# Side-chain swaps in a nanobody against a DUF3019 protein

The target was a DUF3019 domain-containing protein from Colwelliaceae.

Target sequence: MFSKWDIGVVLLTYGFFSTFTVSAQQQPATIMLSTNLSAMPAKCITLTQGRQCFASVTLRWQAPVKGNYCIYQEGKKQALDCWYNQQQNTTTFEFESSKSLQYKLVAYDQDQVIAHALIEVSWVHEASPRKRRWRLF

Starting nanobody, numbered sequentially along the chain: QVQLQESGGGLVQAGGSLRLSCAASGYPFSELHFGWYRQAPGKEREFVAAITFRGRTFYADSVKGRFTISRDNAKNTVYLQMNSLKPEDTAVYYCAAGPDNPFTFDYWGQGTQVTVSS

Backbone model:
Amino acid sequence: MFSKWDIGVVLLTYGFFSTFTVSAQQQPATIMLSTNLSAMPAKCITLTQGRQCFASVTLRWQAPVKGNYCIYQEGKKQALDCWYNQQQNTTTFEFESSKSLQYKLVAYDQDQVIAHALIEVSWVHEASPRKRRWRLF
Amino acid sequence: QVQLQESGGGLVQAGGSLRLSCAASGYPFSELHFGWYRQAPGKEREFVAAITFRGRTFYADSVKGRFTISRDNAKNTVYLQMNSLKPEDTAVYYCAAGPDNPFTFDYWGQGTQVTVSS
Repeated sequence: MFSKWDIGVVLLTYGFFSTFTVSAQQQPATIMLSTNLSAMPAKCITLTQGRQCFASVTLRWQAPVKGNYCIYQEGKKQALDCWYNQQQNTTTFEFESSKSLQYKLVAYDQDQVIAHALIEVSWVHEASPRKRRWRLF
Repeated sequence: QVQLQESGGGLVQAGGSLRLSCAASGYPFSELHFGWYRQAPGKEREFVAAITFRGRTFYADSVKGRFTISRDNAKNTVYLQMNSLKPEDTAVYYCAAGPDNPFTFDYWGQGTQVTVSS
């Protein structure tokens, strides 16, 4: 398979060339993509405990080989998003939850969960107790 | 039980265009993933295109750039727009649907014939 930048061809030259060899080809240090699933933002902050927290979240994933992948919210059968014959990608969705939720990256061809991400819900104020009969505020 | 009915197949000259439709019923349409598959005589059924319930699309390399899958949730219909048709696109085209993922489908239509003449 020819590389598009095989200009190396030219090289030669001369290079000290060295070049040459080093040149063009010493590398392609193949950057092996590690397995990863991450969220941005990974935290959703609401004012009061127990309220729904809303955020536009982007999940980003990568895997060491091309394949078919899905992201699921843990505990749900329906995939949040899926990709055919890819090695990395992103999906953006509107997160809405009163609780922290976990997501998993599944390699469909191997029926295997290969990564996880957490979107954490936190709050500034504690939830109010049930309505108190004598509370004035 | 999801019911799927394809339509829009027929005979078309090479270089021409055709739009297939797949009407779906029996399940909340907006919760389904859909796919198009095709099978030519003597060959195994092959993936053509898929669309997730959120609208993300995927294509086989052999049709990428020529075919477009889309969905209309208001009409409960999925489309396959096929442009720049080639004789090797001749096949029975099947609509498929399922709620879980766009790679494995529980429900299949009866198929519609597409014939591309040279």

All structures and effects on binding described here were predicted by computation, and none was measured.

Step 1. R54H/F58S/F103Y changed three nanobody residues. In CDR2, R54 had hydrogen-bonded to the backbone of target T92 and F58 had lain along target C82, W83 and Y84. In CDR3, F103 had touched those same three strand residues plus N68, C70 and Y108. The variant ranked far worse than the start, which remained the baseline. It could not be placed reliably on the target, and no single swap could be blamed.

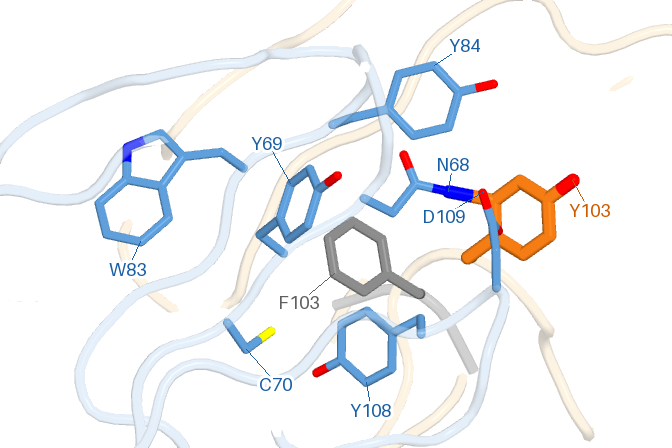
F103Y, with the old side chain gray, the new one orange, and target residues including N68, C70, Y84 and Y108 blue. Here and below, any dashes link polar atoms that lie close in one sampled model; the discussion ignores those that don't recur across predictions.

Step 2. R54N/D100L/N101S replaced the arginine that reached target T92 and two CDR3 residues: D100, whose backbone bonded to that of target A79, and N101, which rested against target Y108. This ranked far worse than the baseline. No dependable complex emerged to show which change mattered.

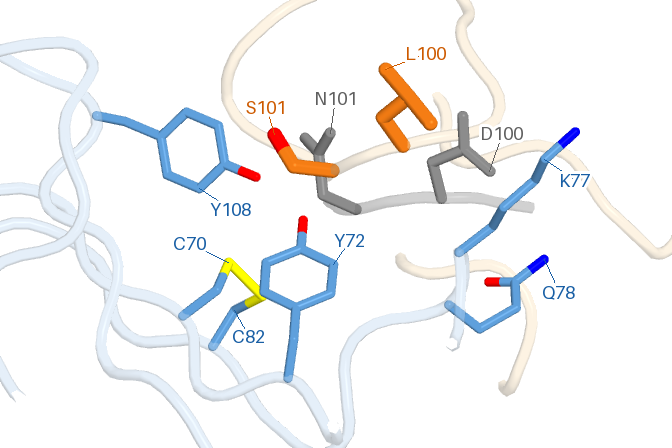
D100L/N101S near target Y72, K77, Q78 and Y108.

Step 3. N101L alone exchanged the amide beside target Y108 for a hydrocarbon of similar size. The design ranked far worse, and its binding mode became uncertain. I inferred that this position depended on asparagine's polarity or shape, either at the interface or within the loop.

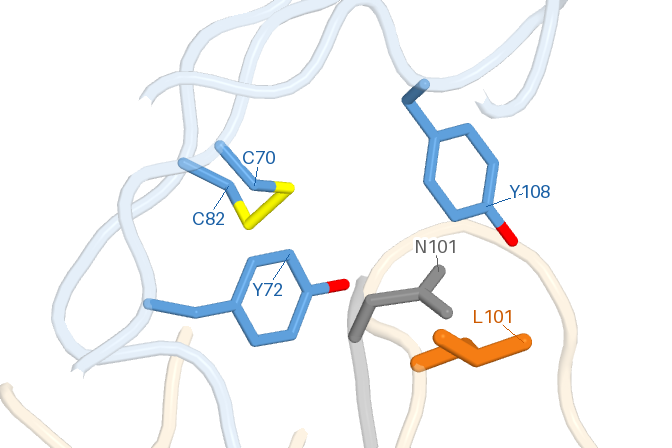
N101L among target C70, Y72, C82 and Y108.

Step 4. R54Y/F103S put a ring where arginine had bonded to target T92 and removed the one lying against target C70, Y84 and Y108. The pair ranked far worse, with no convincing placement. Serine probably could not cover that largely hydrophobic patch, although the swap at 54 may have contributed.

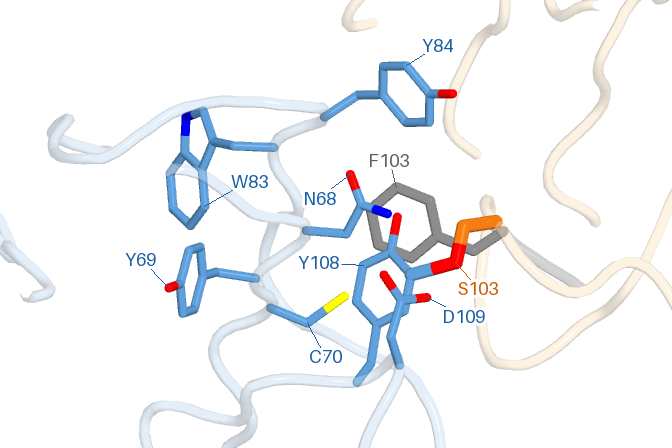
F103S facing target N68, C70, W83, Y84 and Y108.

Step 5. D100Y changed a residue whose contact had been a main-chain hydrogen bond with target A79. It ranked better and became the baseline. Y100 kept that bond and also leaned against K77 in the same target loop. A broad ring can lie along the hydrocarbon stretch of a lysine, which may have been worth more here than aspartate's opposite charge.

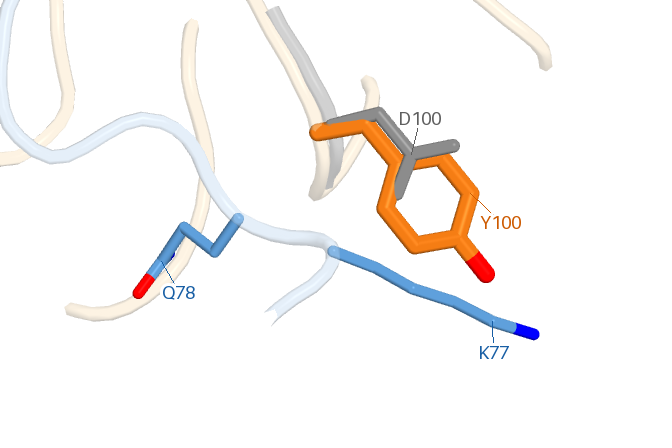
D100Y beside target K77 and Q78.

Step 6. In H33Y/Y59N/F103H, the CDR1 residue H33 had only grazed target Q78, Y59 in CDR2 had brushed target Y84, and F103 had covered the patch around target C70. The combination ranked worse. Y33 gained a hydrogen bond to the backbone of target A79 and N59 stayed peripheral, while H103 kept target N68, C82, Y84 and Y108 but lost C70. The smaller, more polar ring at 103 was a plausible cause.

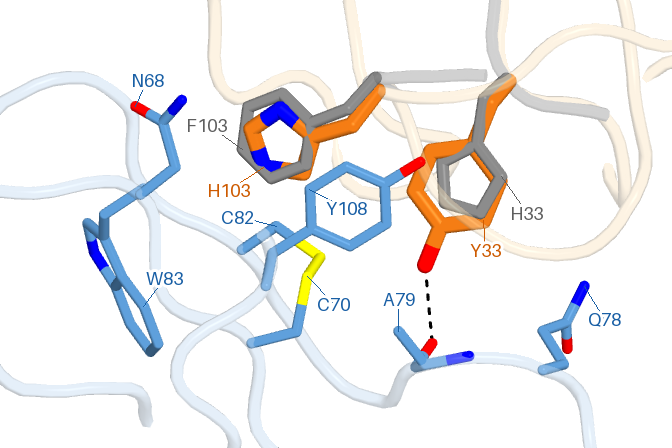
H33Y/F103H with target C70, Q78, A79 and Y108.

Step 7. H33F/P99H altered two neighbors of target Q78: H33 had made glancing contact, and P99 in CDR3 had bonded to it through the backbone. Ranking better, this became the new baseline. F33 sat against Q78, H99 preserved the backbone bond, and nanobody R54 picked up contact with target F93. Closer packing around Q78 may have helped, as may releasing proline's constraint on CDR3.

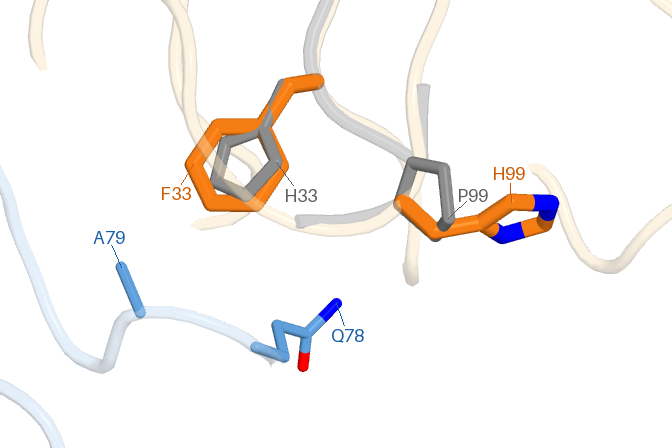
H33F/P99H next to target Q78 and A79.

Step 8. F58N/Y100D removed two rings, one lying along target C82, W83 and Y84 and the other against target K77. The result ranked worse. N58 hydrogen-bonded to the backbone of C82 and Y84 while still touching W83 and Y84. D100 retained the contacts with target K77 and A79, and nanobody R54 reached target L80. These contacts did not explain the drop, though undoing the swap from step 5 was a reasonable suspect.

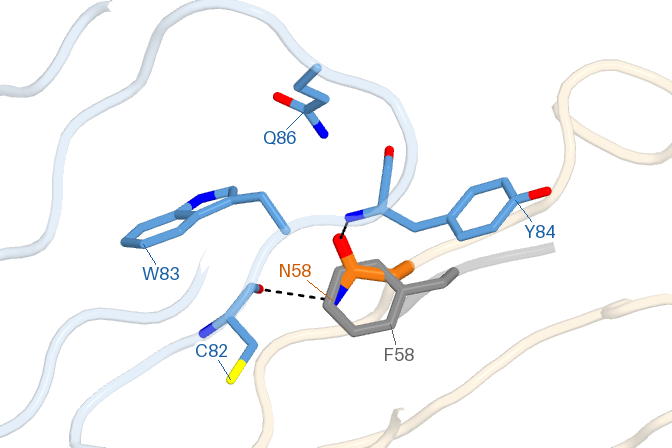
F58N alongside target C82, W83, Y84 and Q86.

Step 9. F53H/F58N/P102I involved F53 in CDR2, which had rested on target Q78, F58 on the target strand from C82 to Y84, and P102 in CDR3, against target C82. The design ranked better, and all three swaps entered the baseline. H53 added a hydrogen bond to Q78, N58 again bonded to the strand's backbone, and I102 stayed against C82. Nanobody F33 now touched target A79, and R54 traded target F93 for packing and a backbone bond at L80, while nanobody T104 lost its bond to target Y108. The new polar bonds and a bulkier hydrophobe at 102 could each have contributed.

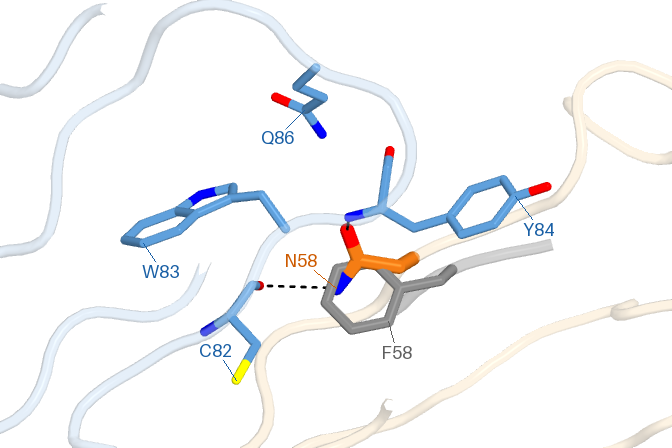
F58N by target C82, W83, Y84 and Q86.

Step 10. R56Q/Y59M/F103L took out a CDR2 arginine that had formed a salt bridge with target D81, lain against W83 and bonded to the backbone of T90. Nanobody Y59 had skimmed target Y84, and F103 had occupied the patch around target C70. This ranked far worse and gave no trustworthy complex. Losing either the charge or the ring at 103 might have been enough.

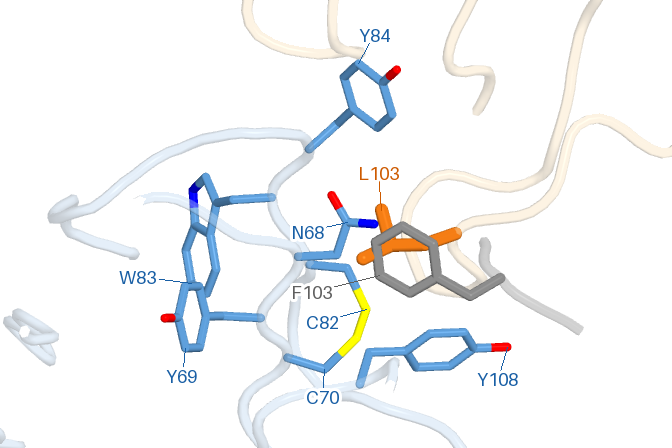
F103L amid target N68, C70, C82, Y84 and Y108.

Step 11. F103W by itself enlarged the ring that touched target N68, C70, C82, Y84 and Y108. It ranked far worse, leaving the nanobody's position in doubt. Aromatic character was evidently insufficient, and the indole was probably too large for the space.

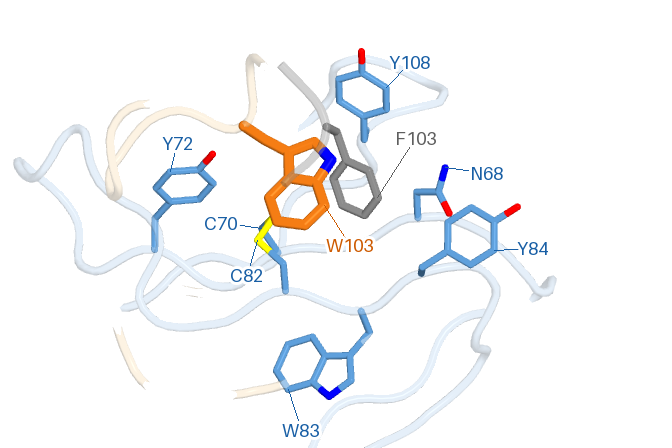
F103W laid onto the baseline's pose, near target C70, Y72, Y84 and Y108.

Step 12. R54G/Y59R/Y100F removed an arginine that by now engaged target L80, D81, T91 and T92, along with the tyrosines at the edge of target Y84 and against target K77. The variant ranked about level, and the baseline was kept. G54 made no lasting contact, R59 stayed marginal, F100 held on to target K77 and A79, and nanobody H53 lost its hydrogen bond to target Q78. Unless the swaps offset one another, neither R54's network nor Y100's hydroxyl added much to predicted binding.

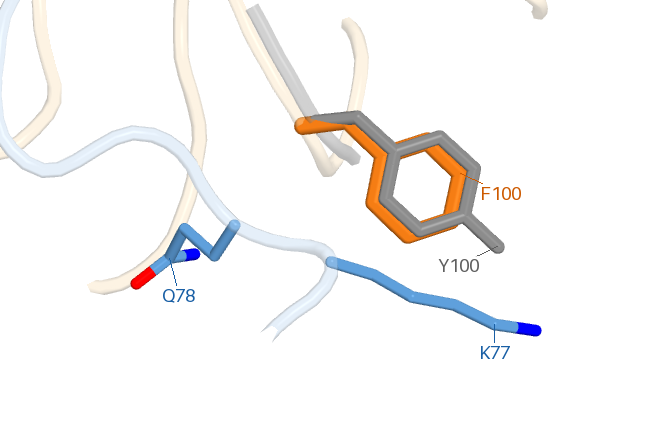
Y100F beside target K77 and Q78.

Step 13. E31S/F33S/I102R changed E31 in CDR1, whose backbone had bonded to target Q78, together with F33 against target Q78 and A79 and I102 against target C82. It ranked far worse, and no reliable arrangement was found. Stripping away the ring at 33 and bringing a charge up to the cysteine were both plausible costs.

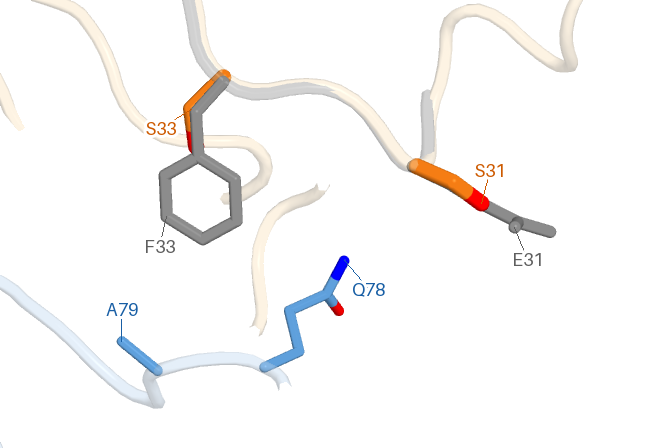
E31S/F33S laid onto the baseline's pose, near target Q78 and A79.

Step 14. F33H/H99P/I102P restored three starting residues, where F33 had covered target Q78 and A79, H99 had bonded to Q78, and I102 had met target C82. The reversion ranked far worse. Both prolines kept their predecessors' contacts, but H33 only brushed the target loop. Nanobody R54 lost target L80, although F103 gained target W83. The three replaced residues seemed to matter as a group, perhaps through tighter packing and the shape of CDR3.

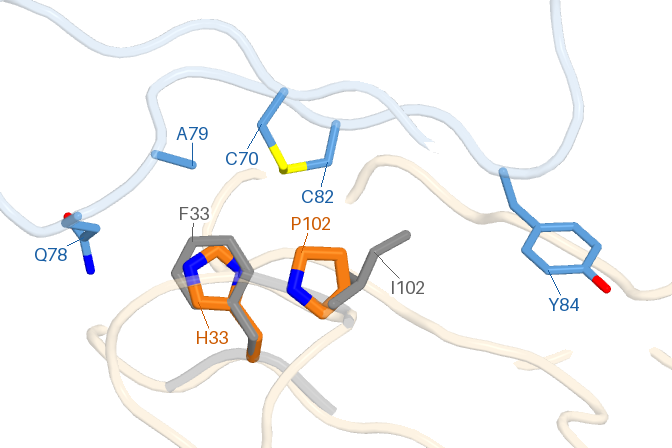
F33H/I102P with target Q78, A79, C82 and Y84.

Step 15. E31A/R56M/F103L altered the residue whose backbone bonded to target Q78, the salt-bridge partner of target D81, and the ring beside target C70. This too ranked far worse, without a credible docking geometry. Methionine could not have kept the salt bridge, but as in step 10, that loss was entangled with F103L.

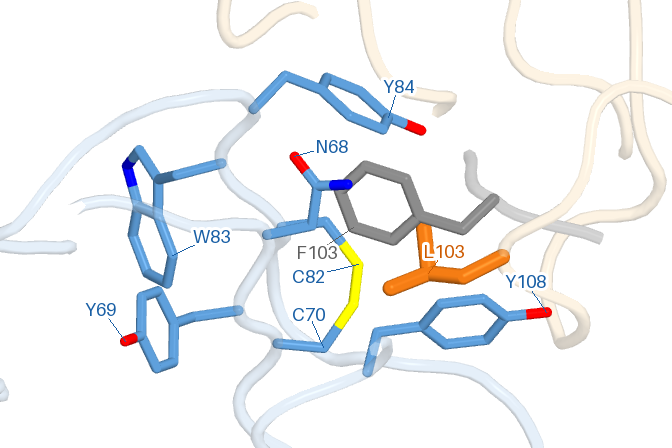
F103L facing target C70, C82, W83, Y84 and Y108.

Step 16. Y100G/I102L deleted the side chain lying against target K77 and moved the branch point of the one touching target C82. Against the baseline it ranked far worse. G100 kept the main-chain bond to target A79 but lost K77, whereas L102 still reached C82. Lost packing and a floppier loop at the glycine seemed the likelier cause, though leucine could not be cleared.

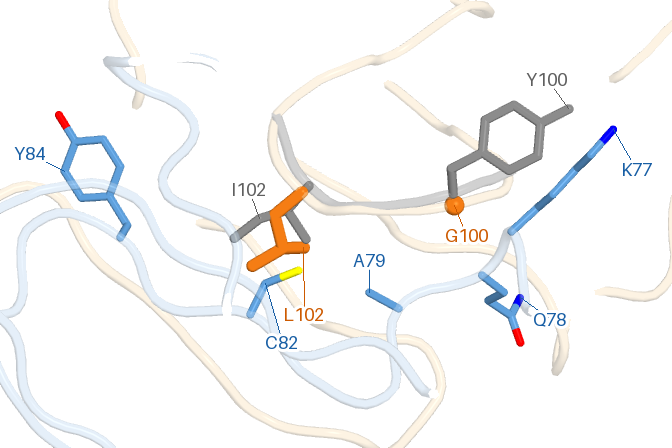
Y100G/I102L near target K77, A79, C82 and Y84.

Step 17. F103L, now on its own, replaced the ring set among target N68, C70, C82, Y84 and Y108 with a branched aliphatic group. It ranked far worse and could not be positioned with confidence. The patch apparently needed phenylalanine's flat shape as well as its hydrophobicity. This swap could have accounted for steps 10 and 15, leaving the importance of R56 unresolved.

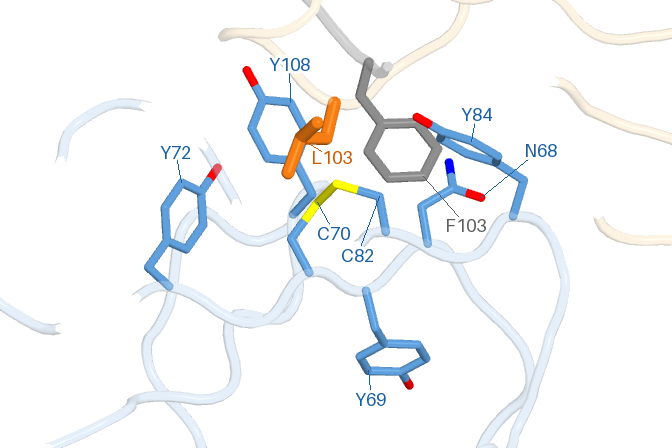
F103L among target N68, C70, Y72, C82, Y84 and Y108.

The best design was the baseline from step 9, carrying H33F/F53H/F58N/P99H/D100Y/P102I. It ranked far better than the start, and its interface was predicted with confidence.

Final sequence: QVQLQESGGGLVQAGGSLRLSCAASGYPFSELFFGWYRQAPGKEREFVAAITHRGRTNYADSVKGRFTISRDNAKNTVYLQMNSLKPEDTAVYYCAAGHYNIFTFDYWGQGTQVTVSS

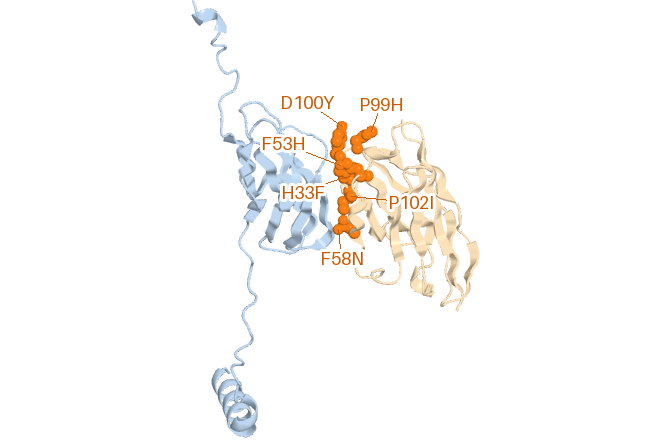
The final complex, with the target pale blue, the nanobody pale orange, and side chains that differ from the start as orange spheres.

The predictions favored a binder that covered the target's patch around C70, C82, Y84 and Y108 while holding its loop from K77 to A79. The clearest evidence came from single swaps in CDR3. Position 103 favored phenylalanine over leucine or tryptophan. Position 101 favored asparagine, which finally hydrogen-bonded to target Y72, over leucine. Position 100 favored tyrosine against target K77, and phenylalanine appeared tolerable in a combined swap.

Other preferences emerged only in groups: F33, H53 and H99 around target Q78, I102 against target C82, and N58 bonding to the target strand's backbone. The final design also kept framework F47 against target Y84, the E31 backbone bond to target Q78, and R56 paired with target D81, none of them tested alone. Positions 54 and 59 looked more forgiving. The predictions argued most directly against replacing F103 or putting leucine at 101 and, less cleanly, against glycine at 100, serine at 33 or arginine at 102.